The site on uS11, a protein of the bacterial small ribosomal subunit, poses a mixed chemical problem. Its strands expose hydrophobic side chains among hydroxyl groups and basic residues, while the neighbouring loops offer an acidic stretch and an oily patch. A binder has to cover the nonpolar surface without leaving polar groups buried and unpaired.

Target sequence: MSYKKKTKKQKRQIDSAIAHVKSTFNNTLVSITTEDGDVLLRSSSGALGFKGARKGTPFVASQIGTNLAKEMVAMGIKSLEVNLQGPGSGRDSIVRAFQSSGLNISTLRDVTPLPHNGCRAPKKRRV

Starting binder, a 94-residue minibinder: SLEDKIQELFQKFLEALKEMGYSDKQVKEAAFVMAEGLEDFLPTITSLEEITEEEALEYYNKNVGFPNKKYGRKVKKKYIKFLKEFVKVVRENQ

This is the structural model for those sequences.
Amino acid sequence: MSYKKKTKKQKRQIDSAIAHVKSTFNNTLVSITTEDGDVLLRSSSGALGFKGARKGTPFVASQIGTNLAKEMVAMGIKSLEVNLQGPGSGRDSIVRAFQSSGLNISTLRDVTPLPHNGCRAPKKRRV
Amino acid sequence: SLEDKIQELFQKFLEALKEMGYSDKQVKEAAFVMAEGLEDFLPTITSLEEITEEEALEYYNKNVGFPNKKYGRKVKKKYIKFLKEFVKVVRENQ
Repeated sequence: MSYKKKTKKQKRQIDSAIAHVKSTFNNTLVSITTEDGDVLLRSSSGALGFKGARKGTPFVASQIGTNLAKEMVAMGIKSLEVNLQGPGSGRDSIVRAFQSSGLNISTLRDVTPLPHNGCRAPKKRRV
Repeated sequence: SLEDKIQELFQKFLEALKEMGYSDKQVKEAAFVMAEGLEDFLPTITSLEEITEEEALEYYNKNVGFPNKKYGRKVKKKYIKFLKEFVKVVRENQ
């Protein structure tokens, strides 16, 4: 008997996913994961993108969102939970790109940390 | 500038990962994870001496979080691993 039916063929049919969006002045970073935290896709506007050119723009975010959405749809993903972190107008652009591509946004959260005394100690002078 | 030097050191860090035998896919993941964890920390420093494992990790713990705890845990583990290598590159170039 050459055939096995024990393979877990249906484990790859993921119709929902979670988008973790971090938007900064210099970068837009997105990870698409399963509920179990396995990464399906990643995209960003640059590696470490603060060399004077701000790459966290709405235009770049829209491009990232559109490209990721195409890949998500190709994978069979239909429903997306979106978690947004950080300042920046690119946040809205990426959400609109997801919606325009036919994904159903099931949840949209702003998970930006609340302001706190997170400022570092006053700068030390090195003389 | 300090930003230019940090960018240079970050590229040296990625090259060091390749020399250690990490695949292109793993290096791209390291670049992503480190950018995500360092992006808001690095603008707060005034010298390379402030880039330490302890300071960067403390900042990460206070300011980087994910609602999905399984994902957050996996990412933090990778951040800690690659942070050690990045700090090593920074120290070797002071």

Every structure here is a model, and every effect on binding is predicted from those models, not measured. All mutations are in the binder, and each candidate is built from and compared with the best design so far.

What do E3F and A31Y do together? Binder Glu3, in helix 1, rests against target Phe50, while Ala31 in helix 2 only grazes target Ala47.

Result: The candidate ranks far worse and has no reliable pose. Tyrosine may be too bulky for an alanine's space, but the two effects cannot be separated.

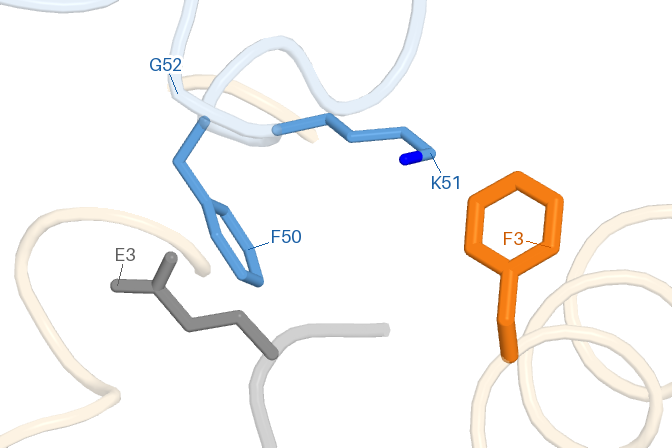
E3F overlaid on the earlier pose near Phe50, Lys51 and Gly52, with the old side chain gray, the new one orange and target residues blue. Dashes in these pictures mark polar contacts in a single prediction; the description keeps to bonds found in a majority of the models.

How does E36V with N63T fare? Glu36 in helix 2 and Asn63 in helix 3 make backbone hydrogen bonds with target Lys22 and Gln85, respectively.

Result: It is a much poorer predicted binder, with no dependable placement. Both new residues branch close to the backbone, which may strain the helices that present those bonds.

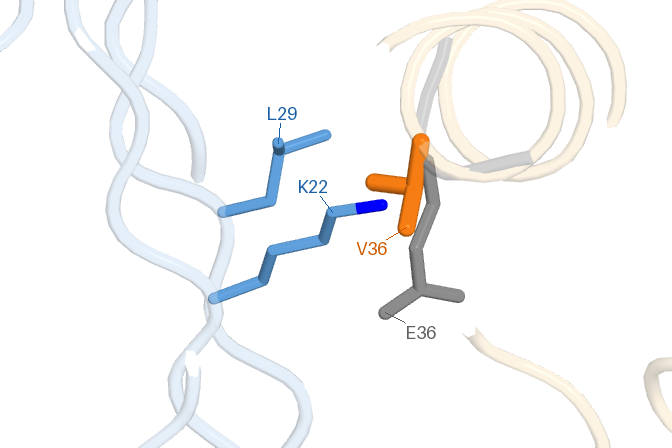
E36V overlaid on the earlier pose, near target Lys22 and Leu29.

What if methionine enters twice, through E3M and A35M? Glu3 touches target Phe50, and Ala35 in helix 2 lies against target Leu48.

Result: The pair is predicted to destabilize the complex greatly. Met35 reaches target Ala47, but Met3 finds no steady partner. Binder Phe10 and Leu42 both lose target Leu48, and Leu42 also leaves Phe50, so weaker packing on this loop may be the cost.

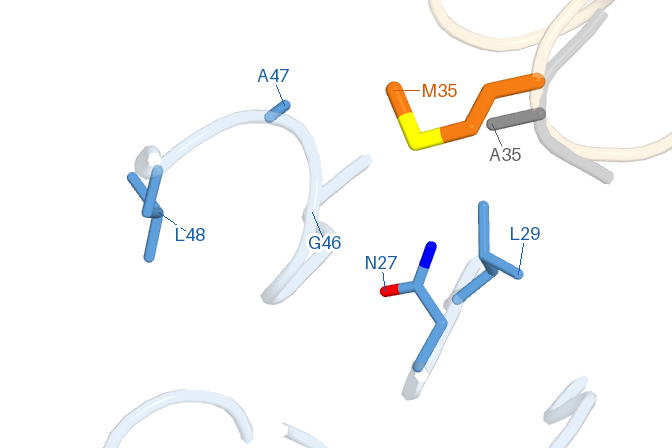
A35M beside target Asn27, Leu29, Ala47 and Leu48.

What follows from Q7F and K74T? Gln7 in helix 1 hydrogen-bonds to the backbone of target Leu48. Lys74 in helix 4 bonds to the backbone of target Asp36 and forms a salt bridge with Asp38.

Result: This candidate scores far below the start, and its position is uncertain. Phenylalanine has no side-chain hydrogen-bond donor and threonine is short and uncharged, so polar links probably go at both sites.

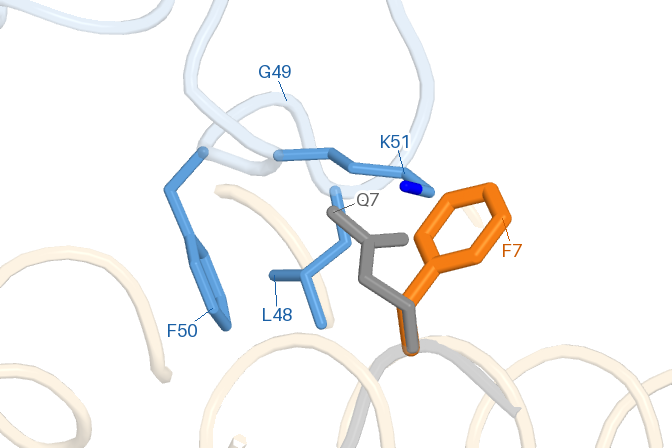
Q7F overlaid on the earlier pose, near target Leu48, Phe50 and Lys51.

What is the effect of P67L with Y71F? Loop residue Pro67 sits on target Asn83 and Val111. Tyr71 in helix 4 lies across target His20, Thr33, Gly37 and Val39, and hydrogen-bonds to Ser31 and Arg42.

Result: The ranking is far worse, and no clear pose emerges. Phenylalanine keeps the ring but lacks the hydroxyl for those bonds, a plausible cost, though leucine may also disturb the loop.

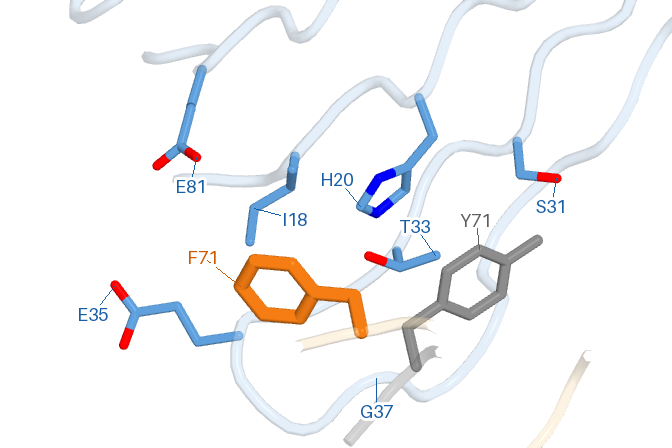
Y71F overlaid on the earlier pose, near target His20, Ser31 and Thr33.

Where do A35E and F66M leave the design? Ala35 contacts target Leu48, and Phe66, in the loop before helix 4, leans on target His20.

Result: The ranking is about level, and the starting design stays. Glu35 packs against target Leu29, Ala47 and Leu48 and hydrogen-bonds to Asn27 and the Ala47 backbone. Met66 only brushes target Gln85, and binder Pro67 and Asn68 each give up a contact, so gains and losses may cancel.

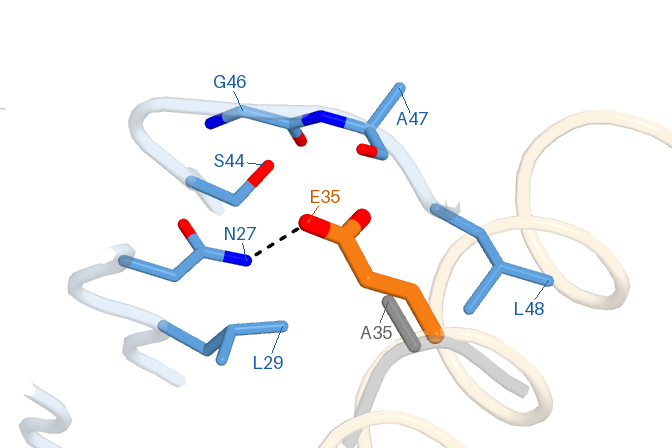
A35E among target Asn27, Leu29, Ala47 and Leu48.

How does the complex respond to E3R and V33T? Glu3 meets target Phe50, and Val33 in helix 2 makes only slight contact with target Arg42.

Result: The candidate scores far below the start, without a trustworthy pose. Arginine could be repelled by nearby target Lys51, but the contacts do not settle the cause.

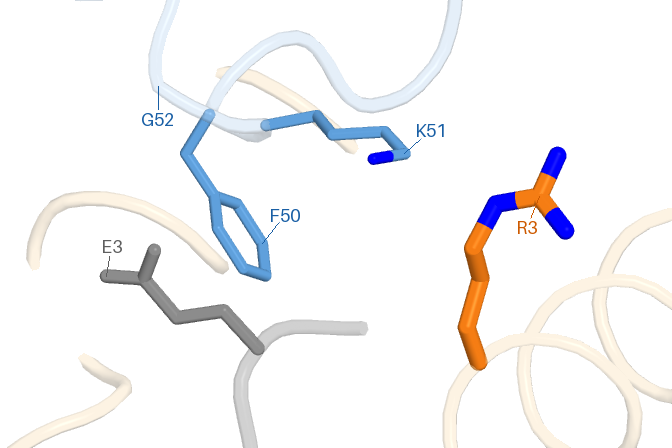
E3R overlaid on the earlier pose, near target Phe50 and Lys51.

What comes of E39D with P67G? Glu39 in helix 2 rests on target Thr24, and Pro67 on target Asn83 and Val111.

Result: This is a better predicted binder and becomes the best design so far, carrying both mutations forward. The shorter Asp39 hydrogen-bonds to target Thr24 and the Gly49 backbone. Gly67 hardly touches the target, yet binder Gly65 and Phe66 gain backbone hydrogen bonds with target Gln85 and Asn83, and Asn68 settles against His20. Glycine may free the loop to meet the strand, although either mutation could supply the gain.

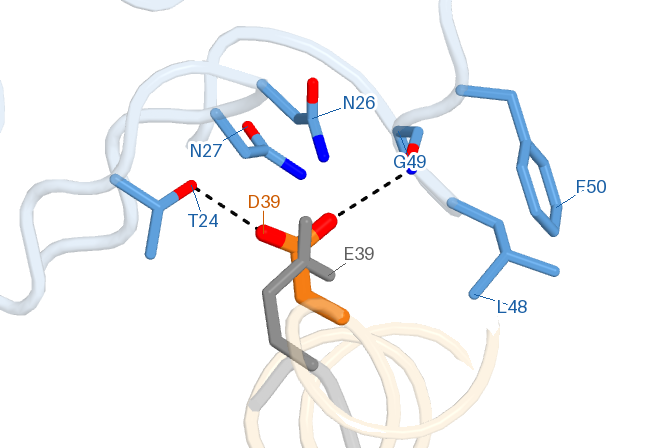
E39D near target Thr24, Asn27 and Gly49.

What happens when F10L and L42F swap two hydrophobic side chains? Phe10 in helix 1 covers target Leu48, while Leu42 in helix 2 touches target Leu48 and Phe50.

Result: The swap is predicted to destabilize the complex severely. Leu10 keeps Leu48 and Phe42 keeps only Phe50. The binder shifts, and its distant Phe66 and Asn68 lose hydrogen bonds, suggesting that shape here helps position the whole interface.

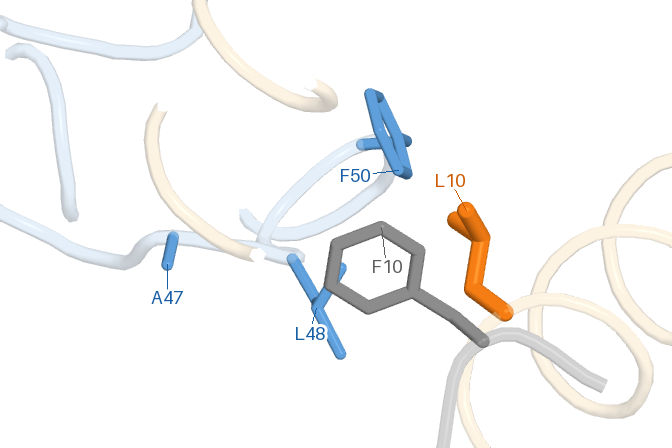
F10L beside target Ala47, Leu48 and Phe50.

What about E29R together with Y71F? Glu29 in helix 2 forms a salt bridge with target Arg42, which also hydrogen-bonds to binder Tyr71, as does target Ser31.

Result: The pair ranks far worse, and the model cannot place it with confidence. Target Arg42 would lose both polar partners and face another positive charge, a likely penalty.

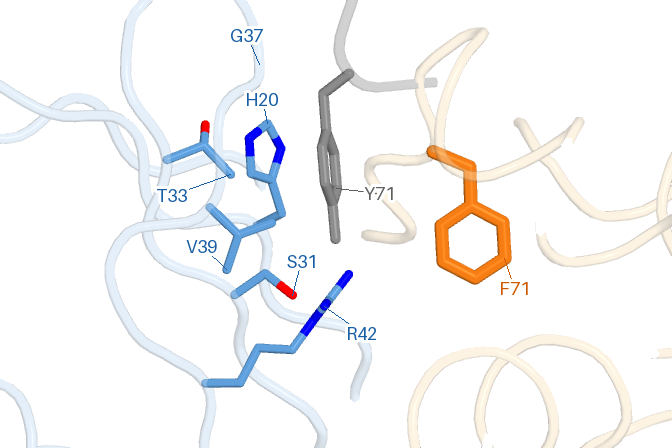
Y71F overlaid on the earlier pose, near target His20, Ser31 and Arg42.

How do E3Y and A35I compare with the best design so far? Glu3 lies on target Phe50, and Ala35 now just skims target Leu29 and Leu48.

Result: They score about the same and are not kept. Tyr3 retains Phe50, Ile35 packs against target Leu29, Ala47 and Leu48, and binder Asp39 gains a hydrogen bond to target Asn27. Binder Gln7 loses Phe50, perhaps offsetting the added contact.

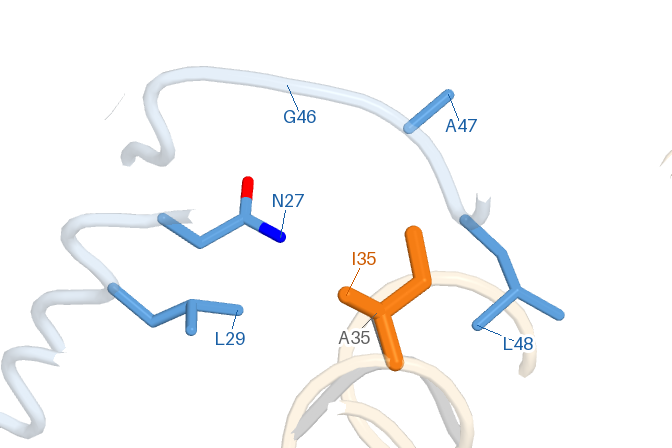
A35I among target Leu29, Ala47 and Leu48.

What do the smaller side chains of F10L and F66V bring? Phe10 sits against target Leu48, and Phe66 makes a backbone hydrogen bond with target Asn83.

Result: The candidate is a poorer predicted binder. The pose moves, Leu10 switches to target Phe50, and Val66 has no lasting contact. New packing on target Leu48 apparently fails to repay the hydrogen bonds lost by binder Gly65, Val66 and Asn68. Both F10L candidates shift, hinting that the ring helps seat the binder.

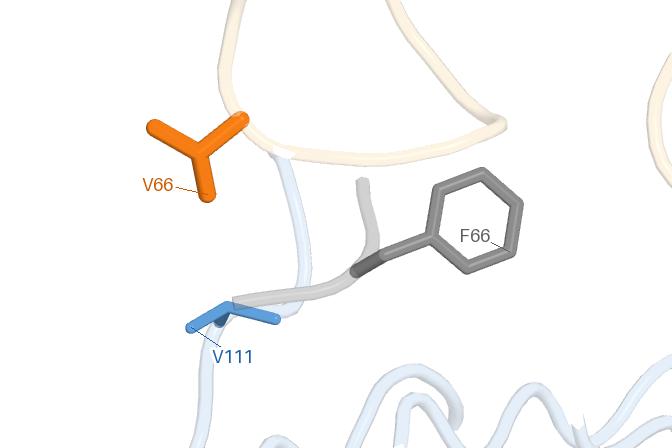
F66V near target Val111, with the old binder overlaid on the new pose.

What does A35L do alongside Y71D? Ala35 lightly touches target Leu29 and Leu48, while Tyr71 spans the strand surface around target His20, Ser31 and Thr33.

Result: It scores far below the best design so far, with no convincing pose. Since position 35 has accepted isoleucine, suspicion falls on Asp71, which removes the ring and brings negative charge near the target's acidic loop.

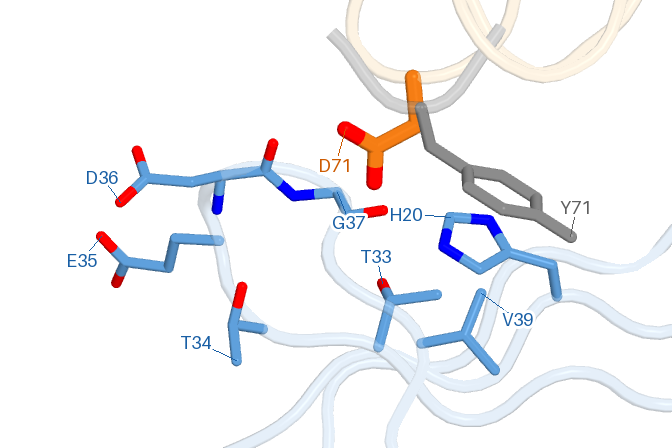
Y71D overlaid on the earlier pose, near target His20, Thr33 and Asp36.

What if E29Q and E36K change the charge of helix 2? Glu29 pairs with target Arg42, and Glu36 has a backbone hydrogen bond with target Lys22.

Result: A large destabilization is predicted, and the placement is unreliable. Removing two acids and adding a lysine probably suits these basic target residues poorly.

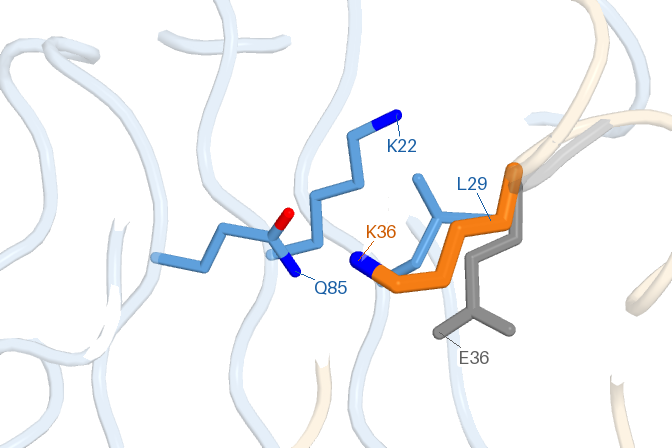
E36K overlaid on the earlier pose, near target Lys22, Leu29 and Gln85.

How does E3D with F32S turn out? Glu3 contacts target Phe50, and Phe32 in helix 2 covers target Leu29, Val30, Arg42 and Ser44.

Result: The candidate ranks far worse and finds no settled pose. Serine cannot fill the space of a central aromatic ring, which is the likelier cause, though Asp3 may contribute.

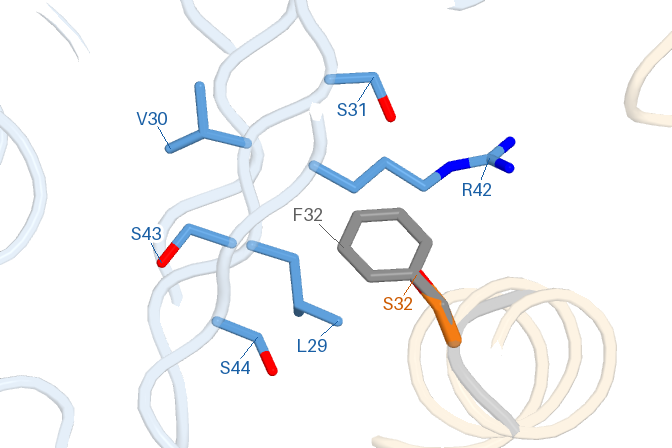
F32S overlaid on the earlier pose, near target Leu29, Val30 and Arg42.

What changes with L38A and G65N? Leu38 in helix 2 scarcely reaches target Leu48, and loop residue Gly65 makes a backbone hydrogen bond with target Gln85.

Result: The pair is predicted to stabilize the complex and is carried forward as the best design so far. Asn65 keeps the Gln85 bond, adds one to the backbone of target Val111 and packs against Pro113. Ala38 makes no steady contact, while binder Ala35 settles onto target Leu29. Binder Gln7 and Asn68 each lose a contact. The new reach of Asn65 is a plausible source of the gain, but it is not tested alone.

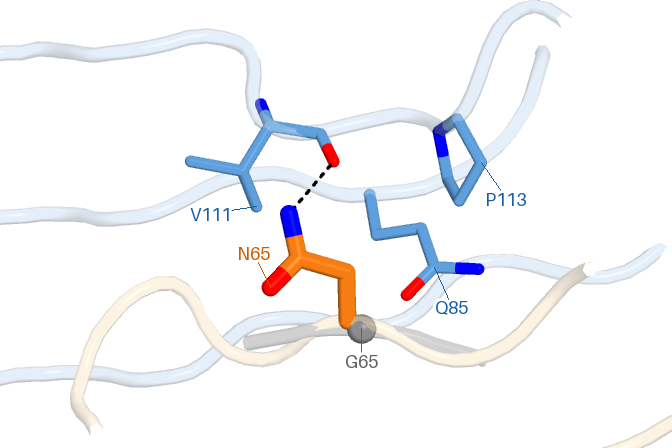
G65N beside target Gln85, Val111 and Pro113.

What is the outcome of E29Q with Y71K? Glu29 and Tyr71 both bond to target Arg42, and the tyrosine also covers target His20 and Thr33.

Result: This is a much poorer predicted binder, with no well-defined pose. Glutamine cannot form the salt bridge, and lysine probably replaces neither the flat ring nor its hydroxyl.

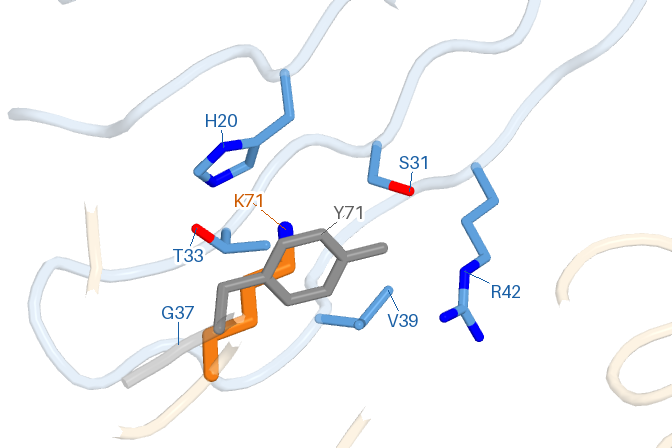
Y71K overlaid on the earlier pose, near target His20, Ser31 and Arg42.

What do A35M and E58D contribute? Ala35 rests on target Leu29, and Glu58 in helix 3 has no regular target partner.

Result: The ranking is essentially unchanged, and neither is kept. Met35 spreads over target Asn27, Leu29, Leu48, Gly49 and Phe50, while Asp58 stays out of contact. The earlier drop with A35M may therefore reflect E3M or the different background.

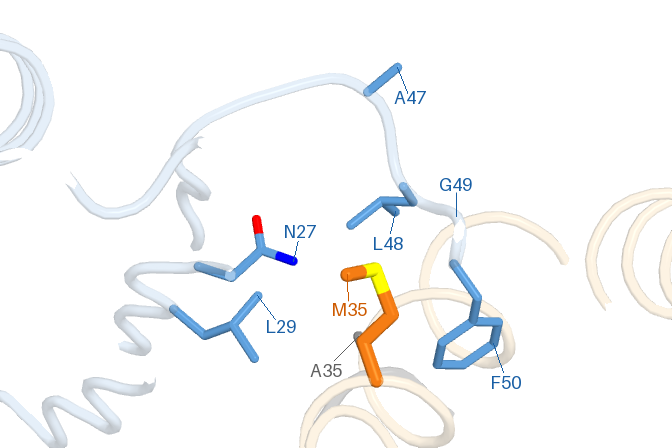
A35M among target Asn27, Leu29, Leu48 and Phe50.

The best design overall carries L38A, E39D, G65N and P67G. It ranks far better than the start, and its interface is predicted with confidence.

Final binder: SLEDKIQELFQKFLEALKEMGYSDKQVKEAAFVMAEGADDFLPTITSLEEITEEEALEYYNKNVNFGNKKYGRKVKKKYIKFLKEFVKVVRENQ

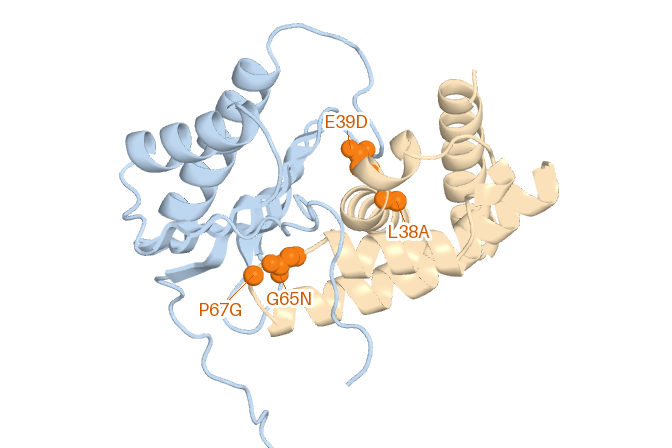
The final complex, with the target pale blue, the binder pale orange and the mutated side chains as orange spheres.

The predictions favor two aromatic anchors on the target's strands: binder Phe32 over Leu29 and Val30, and binder Tyr71 over His20 and Thr33, bonding to Ser31 and Arg42. Around them they favor complementary charge, with binder Glu29, Glu36 and Asp40 facing target Arg42 and Lys22, and binder Lys70 and Lys74 facing target Asp36 and Asp38. A short acid at binder position 39 suits target Thr24. In the binder loop, Asn65 and Gly67 accompany backbone bonding with target Asn83, Gln85 and Val111.

Binder position 35 can accept larger side chains, but with no evident predicted benefit. The models argue against replacing either aromatic anchor, shrinking binder Phe10, or removing the acids that face the target's basic residues. Because mutations come in pairs throughout, each single-position preference remains an inference.